# Fitting a minibinder to a Deinococcus DUF1269 protein

How does a small protein grip a surface that offers little to hold? The site on this DUF1269 domain-containing protein from Deinococcus is mostly helical, with prolines, alanines, a leucine and a valine lying among acidic and other polar residues. A partner has to cover these modest nonpolar groups without stranding the charges beside them.

The target sequence, possibly one domain of the full protein: MAQPALTRASRATVAVIGPRALLSEPLVAAPLRAALDDLGLHGVFSHELPVADVLKRAERMEQPRATAGDRELFGAVSLLGGKGAVKGFVFVSGARDGATASALSRLAERQHKPTLLLSVDGQVDFPELAAFRDRVTLGGAARPAPGGVDSAEGEGA

The starting binder, 66 residues long: METLREIAERIAEALLEKFPRRRAERIVRYIKEGLEERLRENPTPEYKEYYDIVMEIEREFGRRFA

Folding the sequences together gives this model.
Amino acid sequence: MAQPALTRASRATVAVIGPRALLSEPLVAAPLRAALDDLGLHGVFSHELPVADVLKRAERMEQPRATAGDRELFGAVSLLGGKGAVKGFVFVSGARDGATASALSRLAERQHKPTLLLSVDGQVDFPELAAFRDRVTLGGAARPAPGGVDSAEGEGA
Amino acid sequence: METLREIAERIAEALLEKFPRRRAERIVRYIKEGLEERLRENPTPEYKEYYDIVMEIEREFGRRFA
């Protein structure tokens, strides 16, 4: 039986941002995409964006310290962050790549949309994604309680 | 020491213990499709080995869910 057409039409789009070499690995991308799909999210992965468009946006990043990889990350965030359909960001770094993790953390701090920082090291399960899904779909906001601290206290009335 | 089939059975079982069938199958299918593309572009022995394992995992799902 087809799941409701609502699911396809109402899937929130999220950006998945990370180094091209990392996200191009099927053993990294596939579990993450499957997890997002199972949560009803549509992931747009940065390594799949038109490179020319990403690099054009990266020209706005005039930093002496920026590597080519950091410029690509900035360009992807700039490109996708300007789209109203993109409801949040998942920033992905390898577990041993502290420099990328730091760069992504700084990009995440600049975003007004929900963000999640993920460190990957071969795992196929991402328990943090469920709470992120709730933030991007405003599932808690559909309730009348002031549950902004993610506690049951907001349901006291 | 472990045969290809034994590796595939162990991984399939671990996936099914952690995930519903549909998600386990999707993870494996997405990995397979990505490896097929990588092998067309750059056929390394490492990706070929992963691909053989992934194909055997799909066969294991077929055996379990036929």
């Amino acid at each position: 039986m087809a799941q409701p057409a609502l699911t396809r039409a109402s899937r929130a789009t999220v950006a998945v941002i990370g180094p091209r070499a990392l996200l191009s690995e099927p053993l990294v991308a596939a579990p993450l995409r499957a997890a997002l799909d199972d949560l009803g999210l549509h992931g747009v992965f940065s390594h799949e964006l038109p490179v020319a468009d990403v690099l054009k946006r990266a020209e706005r990043m005039e930093q002496p310290r920026a590597t080519a990889g950091d410029r690509e990350l900035f360009g992807a965030v700039s490109l996708l962050g300007g789209k109203g359909a993109v409801k949040g960001f998942v920033f992905v770094s390898g577990a041993r790549d502290g420099a990328t993790a730091s760069a992504l953390s700084r990009l995440a701090e600049r975003q007004h949309k929900p963000t999640l920082l993920l460190s990957v090291d071969g795992q196929v399960d991402f328990p943090e994604l469920a709470a992120f899904r709730d933030r991007v779909t405003l599932g808690g906001a559909a309730r009348p309680a002031p549950g902004g601290v993610d506690s049951a206290e907001g349901e006291g009335a | 020491m472990e045969t290809l089939r034994e590796i595939a059975e162990r991984i399939a079982e671990a996936l099914l213990e952690k995930f519903p069938r549909r998600r386990a199958e999707r993870i494996v299918r997405y990995i397979k499709e990505g490896l097929e593309e990588r092998l067309r572009e750059n056929p390394t022995p490492e990706y070929k080995e992963y691909y053989d394992i992934v194909m055997e995992i799909e066969r294991e799902f077929g055996r379990r869910f036929a």

All structures and binding effects here are computed, and only experiments could confirm them. Each round edits the best design so far, called the incumbent, and is judged against it. The starting design is the first incumbent, and it has no reliably predicted position on the target.

## The binder's second and third helices

Problem: In round 1, Y50E replaces an aromatic ring in the binder's third helix with an acid. What follows?

Solution: The variant is neither a better nor a poorer predicted binder. Both designs lack a dependable pose, so there are no contacts to compare, and the edit is set aside.

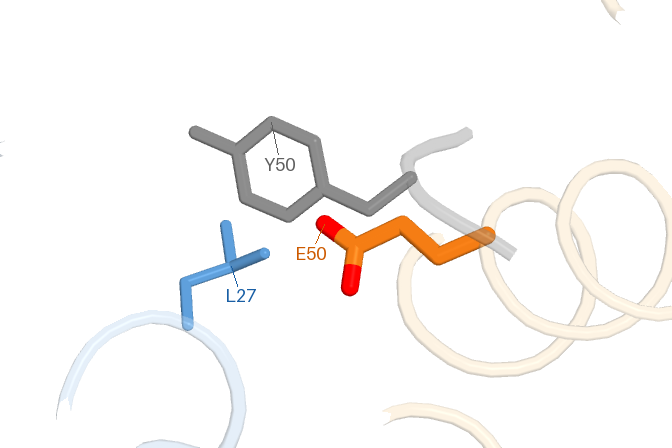
Y50E near target L27, with the old side chain in gray, the new one in orange and target residues in blue. The close-ups each come from a single predicted structure, whose polar contacts are dashed; the description keeps to bonds found in a majority of the models.

Problem: Round 2 shortens a branched side chain in the second helix with I31A. How does the design fare?

Solution: It is a better predicted binder and becomes the incumbent. A credible pose appears, in which binder A31 just grazes target P26, L27 and A30. Since alanine contributes so little contact, the likely benefit is room for the helices to approach each other.

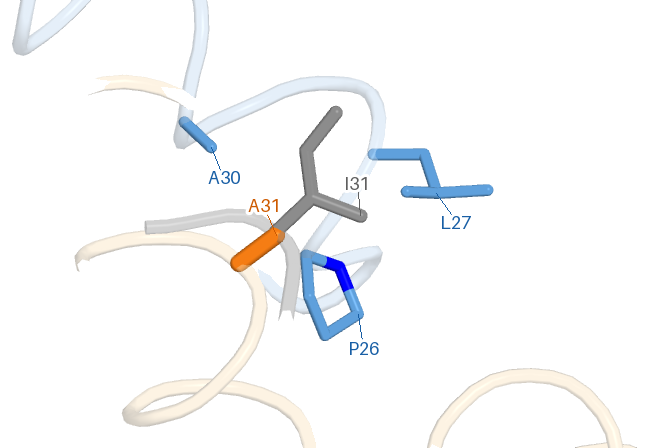
I31A beside target P26, L27 and A30.

Problem: Round 3 combines R26A and L39S in the second helix. What comes of trimming both side chains?

Solution: The result is a far poorer predicted binder, with no trustworthy pose. Binder R26 forms a salt bridge with target D38 in the incumbent, which alanine cannot do. Binder L39 has no consistent target contact, but may support the fold. Either edit could be responsible.

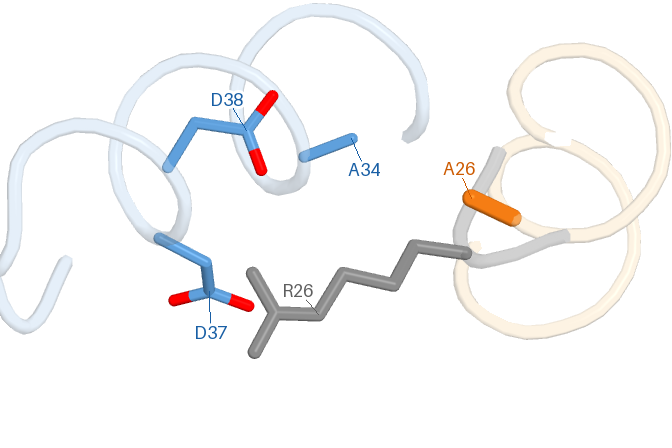
R26A with target A34, D37 and D38.

Problem: Round 4 exchanges one positive residue for another in the second helix, R38K. Does the difference matter?

Solution: This is a far better predicted binder, and the new incumbent carries both I31A and R38K. The arginine rests against target S24 and P26; lysine keeps that packing and adds a hydrogen bond to S24. Its compact amino group may reach a position that suits the broad arginine tip less well.

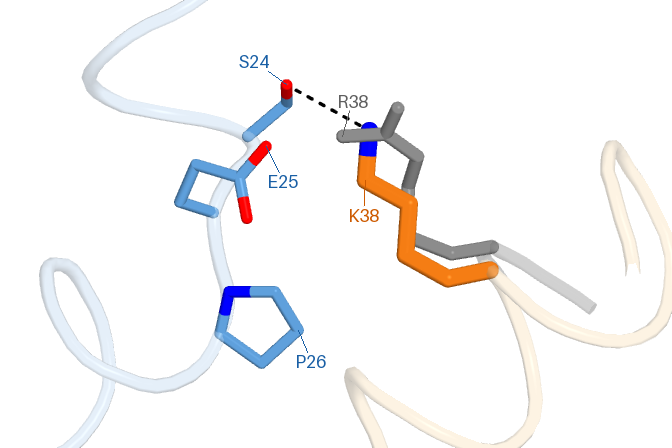
R38K beside target S24, E25 and P26.

Problem: Round 5 replaces two tyrosines, with Y30Q in the second helix and Y50E in the third. What happens?

Solution: The pair gives a much poorer predicted binder, and the pose becomes uncertain. In the incumbent, binder Y30 covers target A30, R33, A34 and D37 and hydrogen-bonds to D37, while binder Y50 leans on target L27. Polar glutamine plausibly makes a poor cover for two alanines, though this round cannot separate the edits.

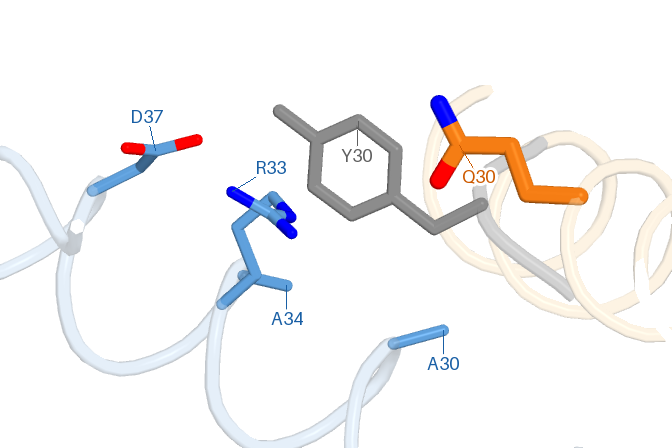
Y30Q facing target A30, R33, A34 and D37.

Problem: In round 6, G34N puts a polar side chain on a glycine position in the second helix. What is the effect?

Solution: A far poorer predicted binder results, again without a reliable pose. Binder G34 only brushes target P26. Such light contact can mean that a backbone passes close to the target, leaving too little space for a side chain.

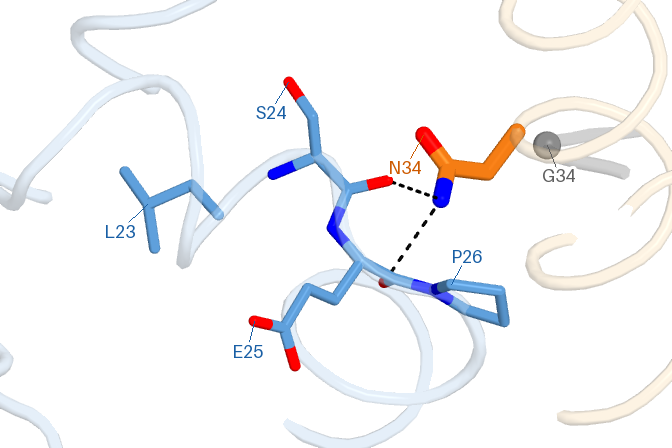
G34N near target S24, E25 and P26.

Problem: Round 7 changes two arginines in the second helix, R23S and R26E. How does the design respond?

Solution: It is a far poorer predicted binder and cannot be placed with confidence. Both arginines form salt bridges with target D38 in the incumbent; binder R23 also lies against target A34, A35 and D38, and binder R26 against target D37. Removing both positive charges and adding an acid probably mismatches this acidic patch.

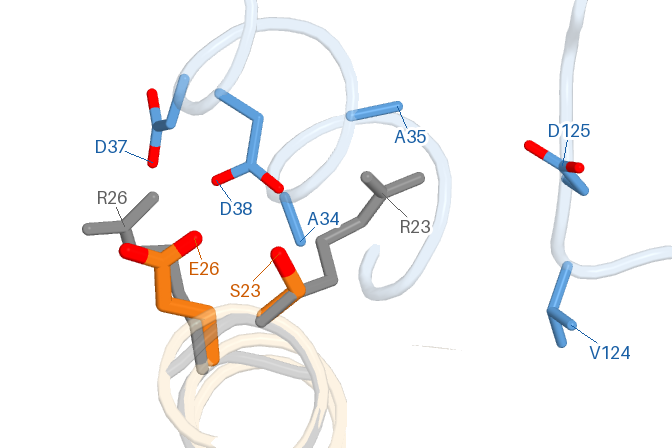
R23S and R26E laid onto the earlier design's pose, with target A34, A35, D37, D38, V124 and D125.

## The binder's connecting loop and neighbouring helices

Problem: Round 8 pairs F19V, in the loop after the first helix, with Y50E. Where does that leave the design?

Solution: It is a better predicted binder, so both edits join the incumbent. Valine retains the phenylalanine's packing against target V124 and D125, and binder L15 now reaches V124 too. The smaller residue may let the first helix settle closer. Binder E50 still contacts target L27 but sits near the like charge of target E25. The pairing alone cannot assign credit.

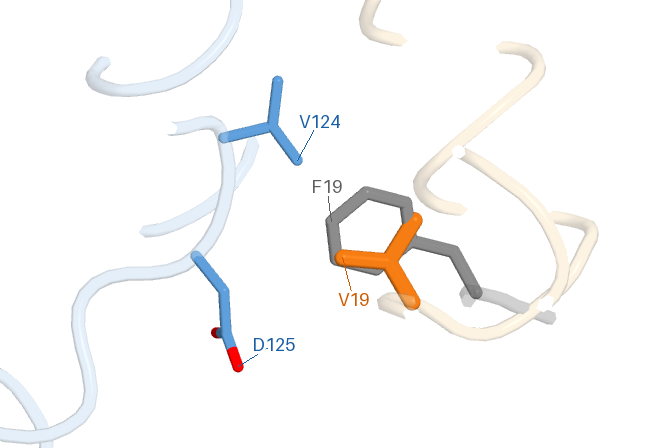
F19V beside target V124 and D125.

Problem: Round 9 makes a second-helix position polar with L35Q. What does that do?

Solution: The variant is a much poorer predicted binder. Glutamine contacts target P26 just as leucine does, and binder I27 and A31 even gain packing. However, binder K38 loses its hydrogen bond and packing with target S24, and binder Y47 loses its hydrogen bond to target E25. Leucine's nonpolar fit may hold these neighbours in register.

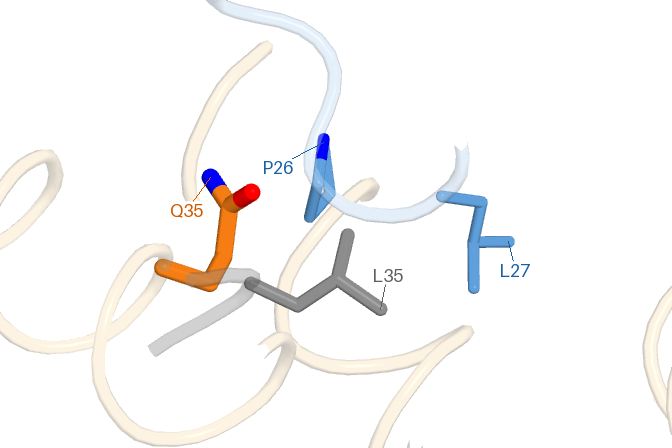
L35Q next to target P26 and L27.

Problem: Round 10 enlarges one second-helix residue and shrinks another, A31L with K38G. What is the net result?

Solution: Together they make a far poorer predicted binder. Leucine turns alanine's glancing contact with target P26, L27 and A30 into real packing, but glycine gives up the lysine's hold on target S24 and P26. Binder Y47 also leaves target E25. Crowding, the missing lysine or both could explain the decline.

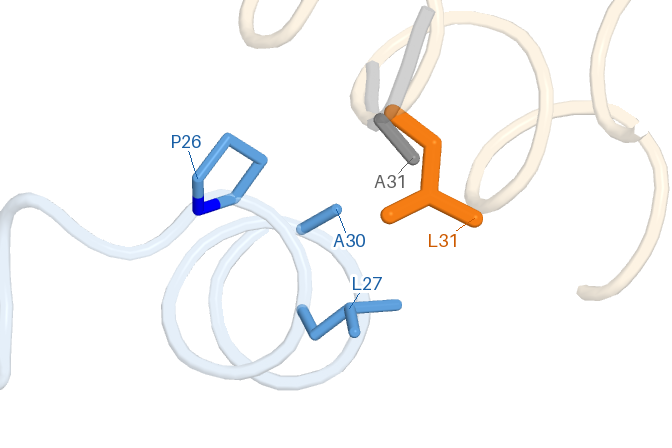
A31L against target P26, L27 and A30.

## The binder's flanking helices

Problem: Round 11 reverses a charge in the third helix with E49R. Does the target notice?

Solution: The variant is about as good a predicted binder as the incumbent, which stays. Neither side chain makes a lasting target contact, so the added positive charge seems to find no partner.

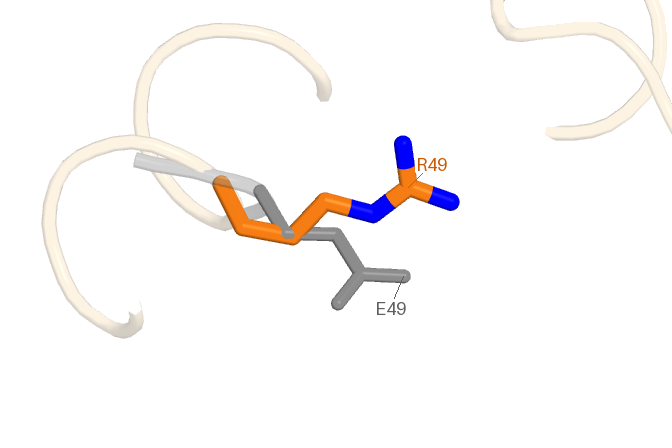
E49R, with no target residue close enough to be drawn.

Problem: Round 12 restores the third helix's original tyrosine with E50Y. How do the two compare?

Solution: They are roughly equal predicted binders, and E50 is retained. Both side chains pack against target L27, and removing the like-charge pairing with target E25 brings no evident benefit. This points to F19V as the source of the gain in round 8, and to Y30Q as the likelier trouble in round 5.

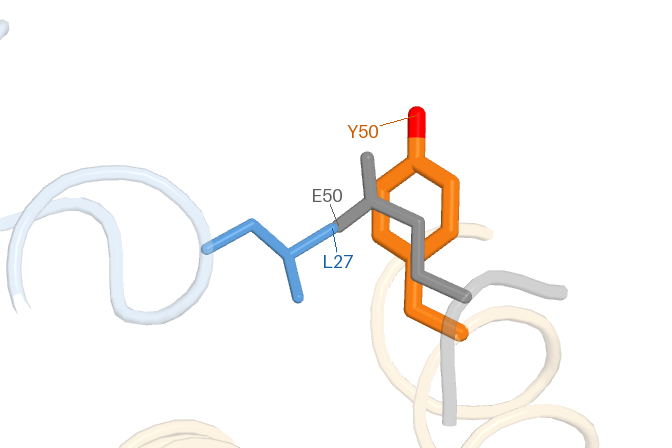
E50Y beside target L27.

Problem: In round 13, A8V adds a branched side chain to the first helix. What changes?

Solution: The design is no better or poorer a predicted binder, and the edit is dropped. Neither alanine nor valine steadily touches the target, and the fold apparently accommodates either.

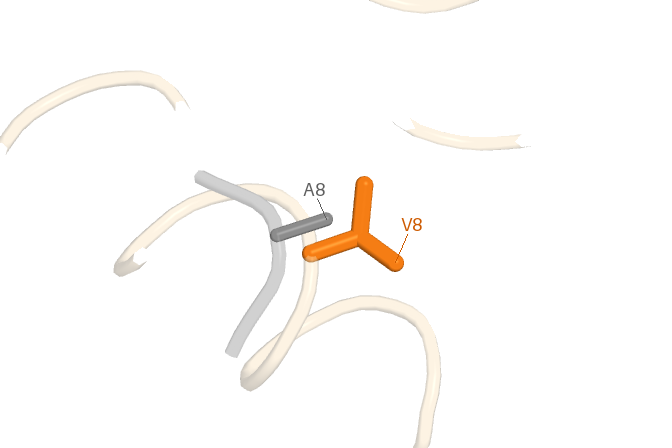
A8V, with no target residue near enough to show.

## The binder's central helix and its surroundings

Problem: Round 14 introduces a large aromatic ring into the second helix with I27W. How does it fare?

Solution: The edit yields a far poorer predicted binder. Isoleucine packs against target P31 alone, whereas tryptophan also reaches target L27, A30 and V124. Meanwhile binder K38 loses its hydrogen bond to target S24. The ring may act as a wedge, gaining local contact while disturbing the overall fit.

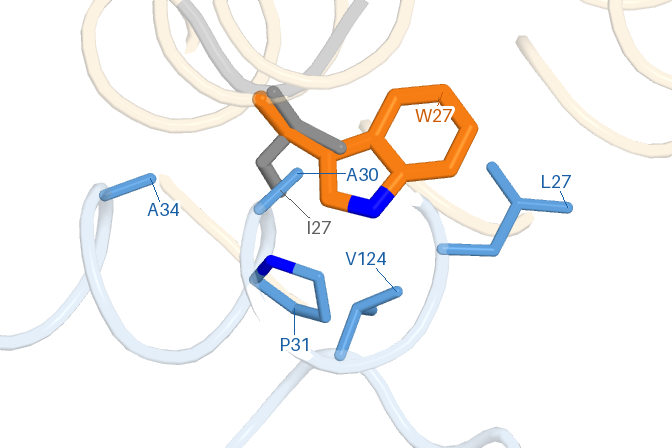
I27W among target L27, A30, P31, A34 and V124.

Problem: Round 15 trades an aromatic side chain for an aliphatic one in the second helix, Y30L. What is the outcome?

Solution: The variant is a comparable predicted binder, and the incumbent stands. Leucine keeps the packing on target A30, R33 and A34 but lacks tyrosine's hydrogen bond to target D37. Binder R26 switches its salt bridge from target D38 to D37, perhaps compensating. Alongside Y30Q, this suggests that nonpolar coverage matters more here than the hydroxyl.

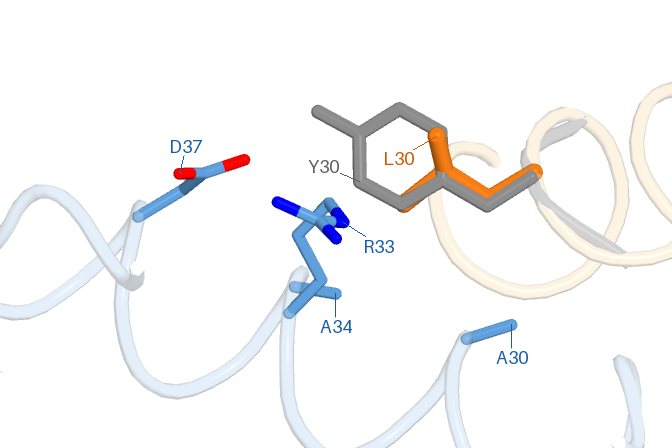
Y30L facing target A30, R33, A34 and D37.

Problem: Round 16 combines L15I in the first helix with R23F in the second. What results?

Solution: This design is a poorer predicted binder. Isoleucine preserves leucine's contact with target V124, which binder I27 now touches too. Phenylalanine preserves arginine's packing on target A34, A35 and D38, but forfeits its salt bridges to target D38 and D125. Binder K38 also loses its hydrogen bond to target S24. The missing charge is a plausible cause, although neither edit is tested alone.

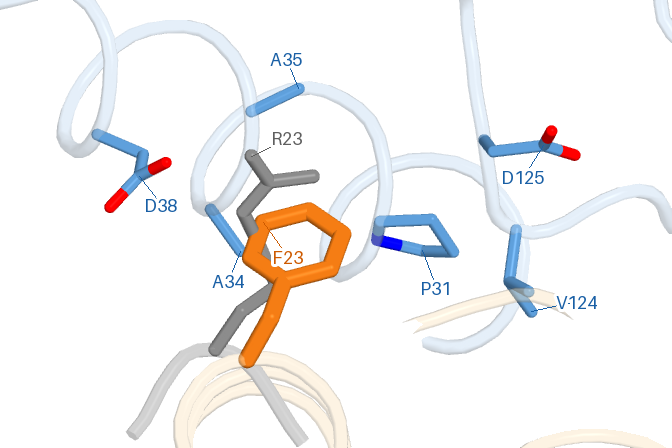
R23F near target A34, A35, D38, V124 and D125.

Problem: Round 17 joins Y30L with G34V in the second helix. How does the combination perform?

Solution: It is a far poorer predicted binder. Leucine again keeps tyrosine's packing without the hydrogen bond, while valine presses on target P26, which glycine only skims. Binder K38 loses its hydrogen bond to target S24 and its contact with P26, and binder Y47 loses its hydrogen bond to target E25. Because Y30L alone is tolerated, G34V is the probable cause, perhaps by propping the helix away.

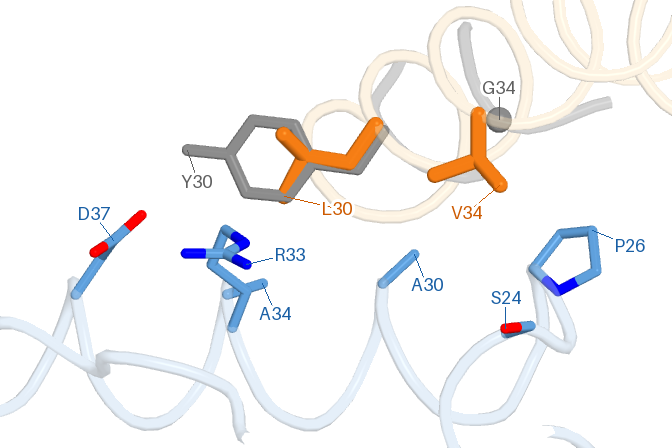
Y30L and G34V with target S24, P26, A30, R33, A34 and D37.

Problem: Round 18 enlarges two second-helix residues, A31I and G34W. What does the added bulk do?

Solution: The outcome is a much poorer predicted binder. Isoleucine packs on target P26 and A30 and tryptophan on P26, replacing light contacts, and binder I27 reaches target A30. But binder L35 comes off target P26, and binder K38 comes off target S24. The edits cannot be separated, though both fit the earlier signs of limited space.

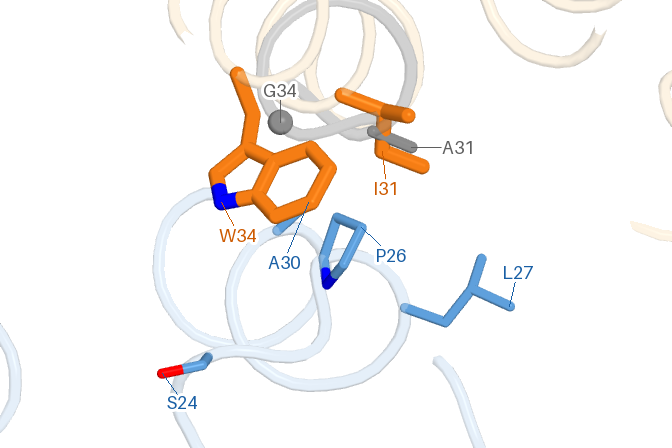
A31I and G34W beside target S24, P26, L27 and A30.

## What the target wants from a binder

The best design is the incumbent from round 8, carrying F19V, I31A, R38K and Y50E. It is a far better predicted binder than the start, with a confidently modelled interface.

Its sequence: METLREIAERIAEALLEKVPRRRAERIVRYAKEGLEEKLRENPTPEYKEEYDIVMEIEREFGRRFA

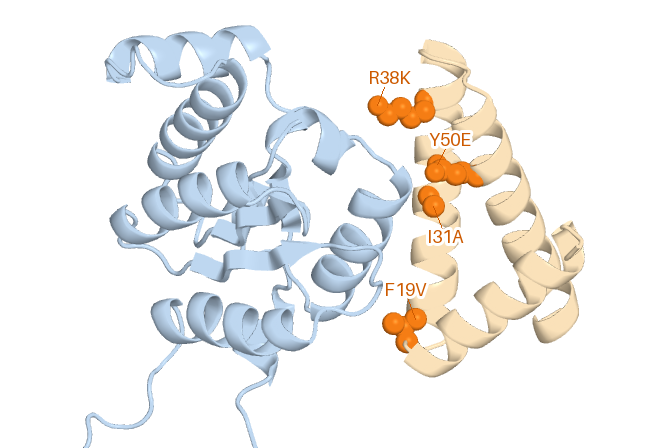
The whole final complex, with the target in pale blue, the binder in pale orange and side chains that differ from the start as orange spheres.

The predictions favor a second helix that lies close to the target, with binder A31 and G34 kept small opposite target P26. Around them, they favor moderate nonpolar side chains: binder L35 on target P26, binder I27 on target P31, and tyrosine or leucine at binder position 30 over target A30, R33 and A34. Binder V19, accompanied by L15 and K18, covers target V124.

Polar contacts anchor both ends of this helix in the models. Binder R23 and R26 face the acidic patch of target D37, D38 and D125, although neither arginine is tested alone. At the other end, lysine is preferred at binder position 38, hydrogen-bonding to target S24, while binder Y47 from the third helix bonds to target E25. Binder positions 8, 49 and 50 tolerate the alternatives tried.

The predictions argue against extra bulk at binder positions 27, 31 and 34, glutamine at 30 or 35, and removing the positive charges facing the aspartates. An added contact is a poor bargain when it displaces the contacts around it.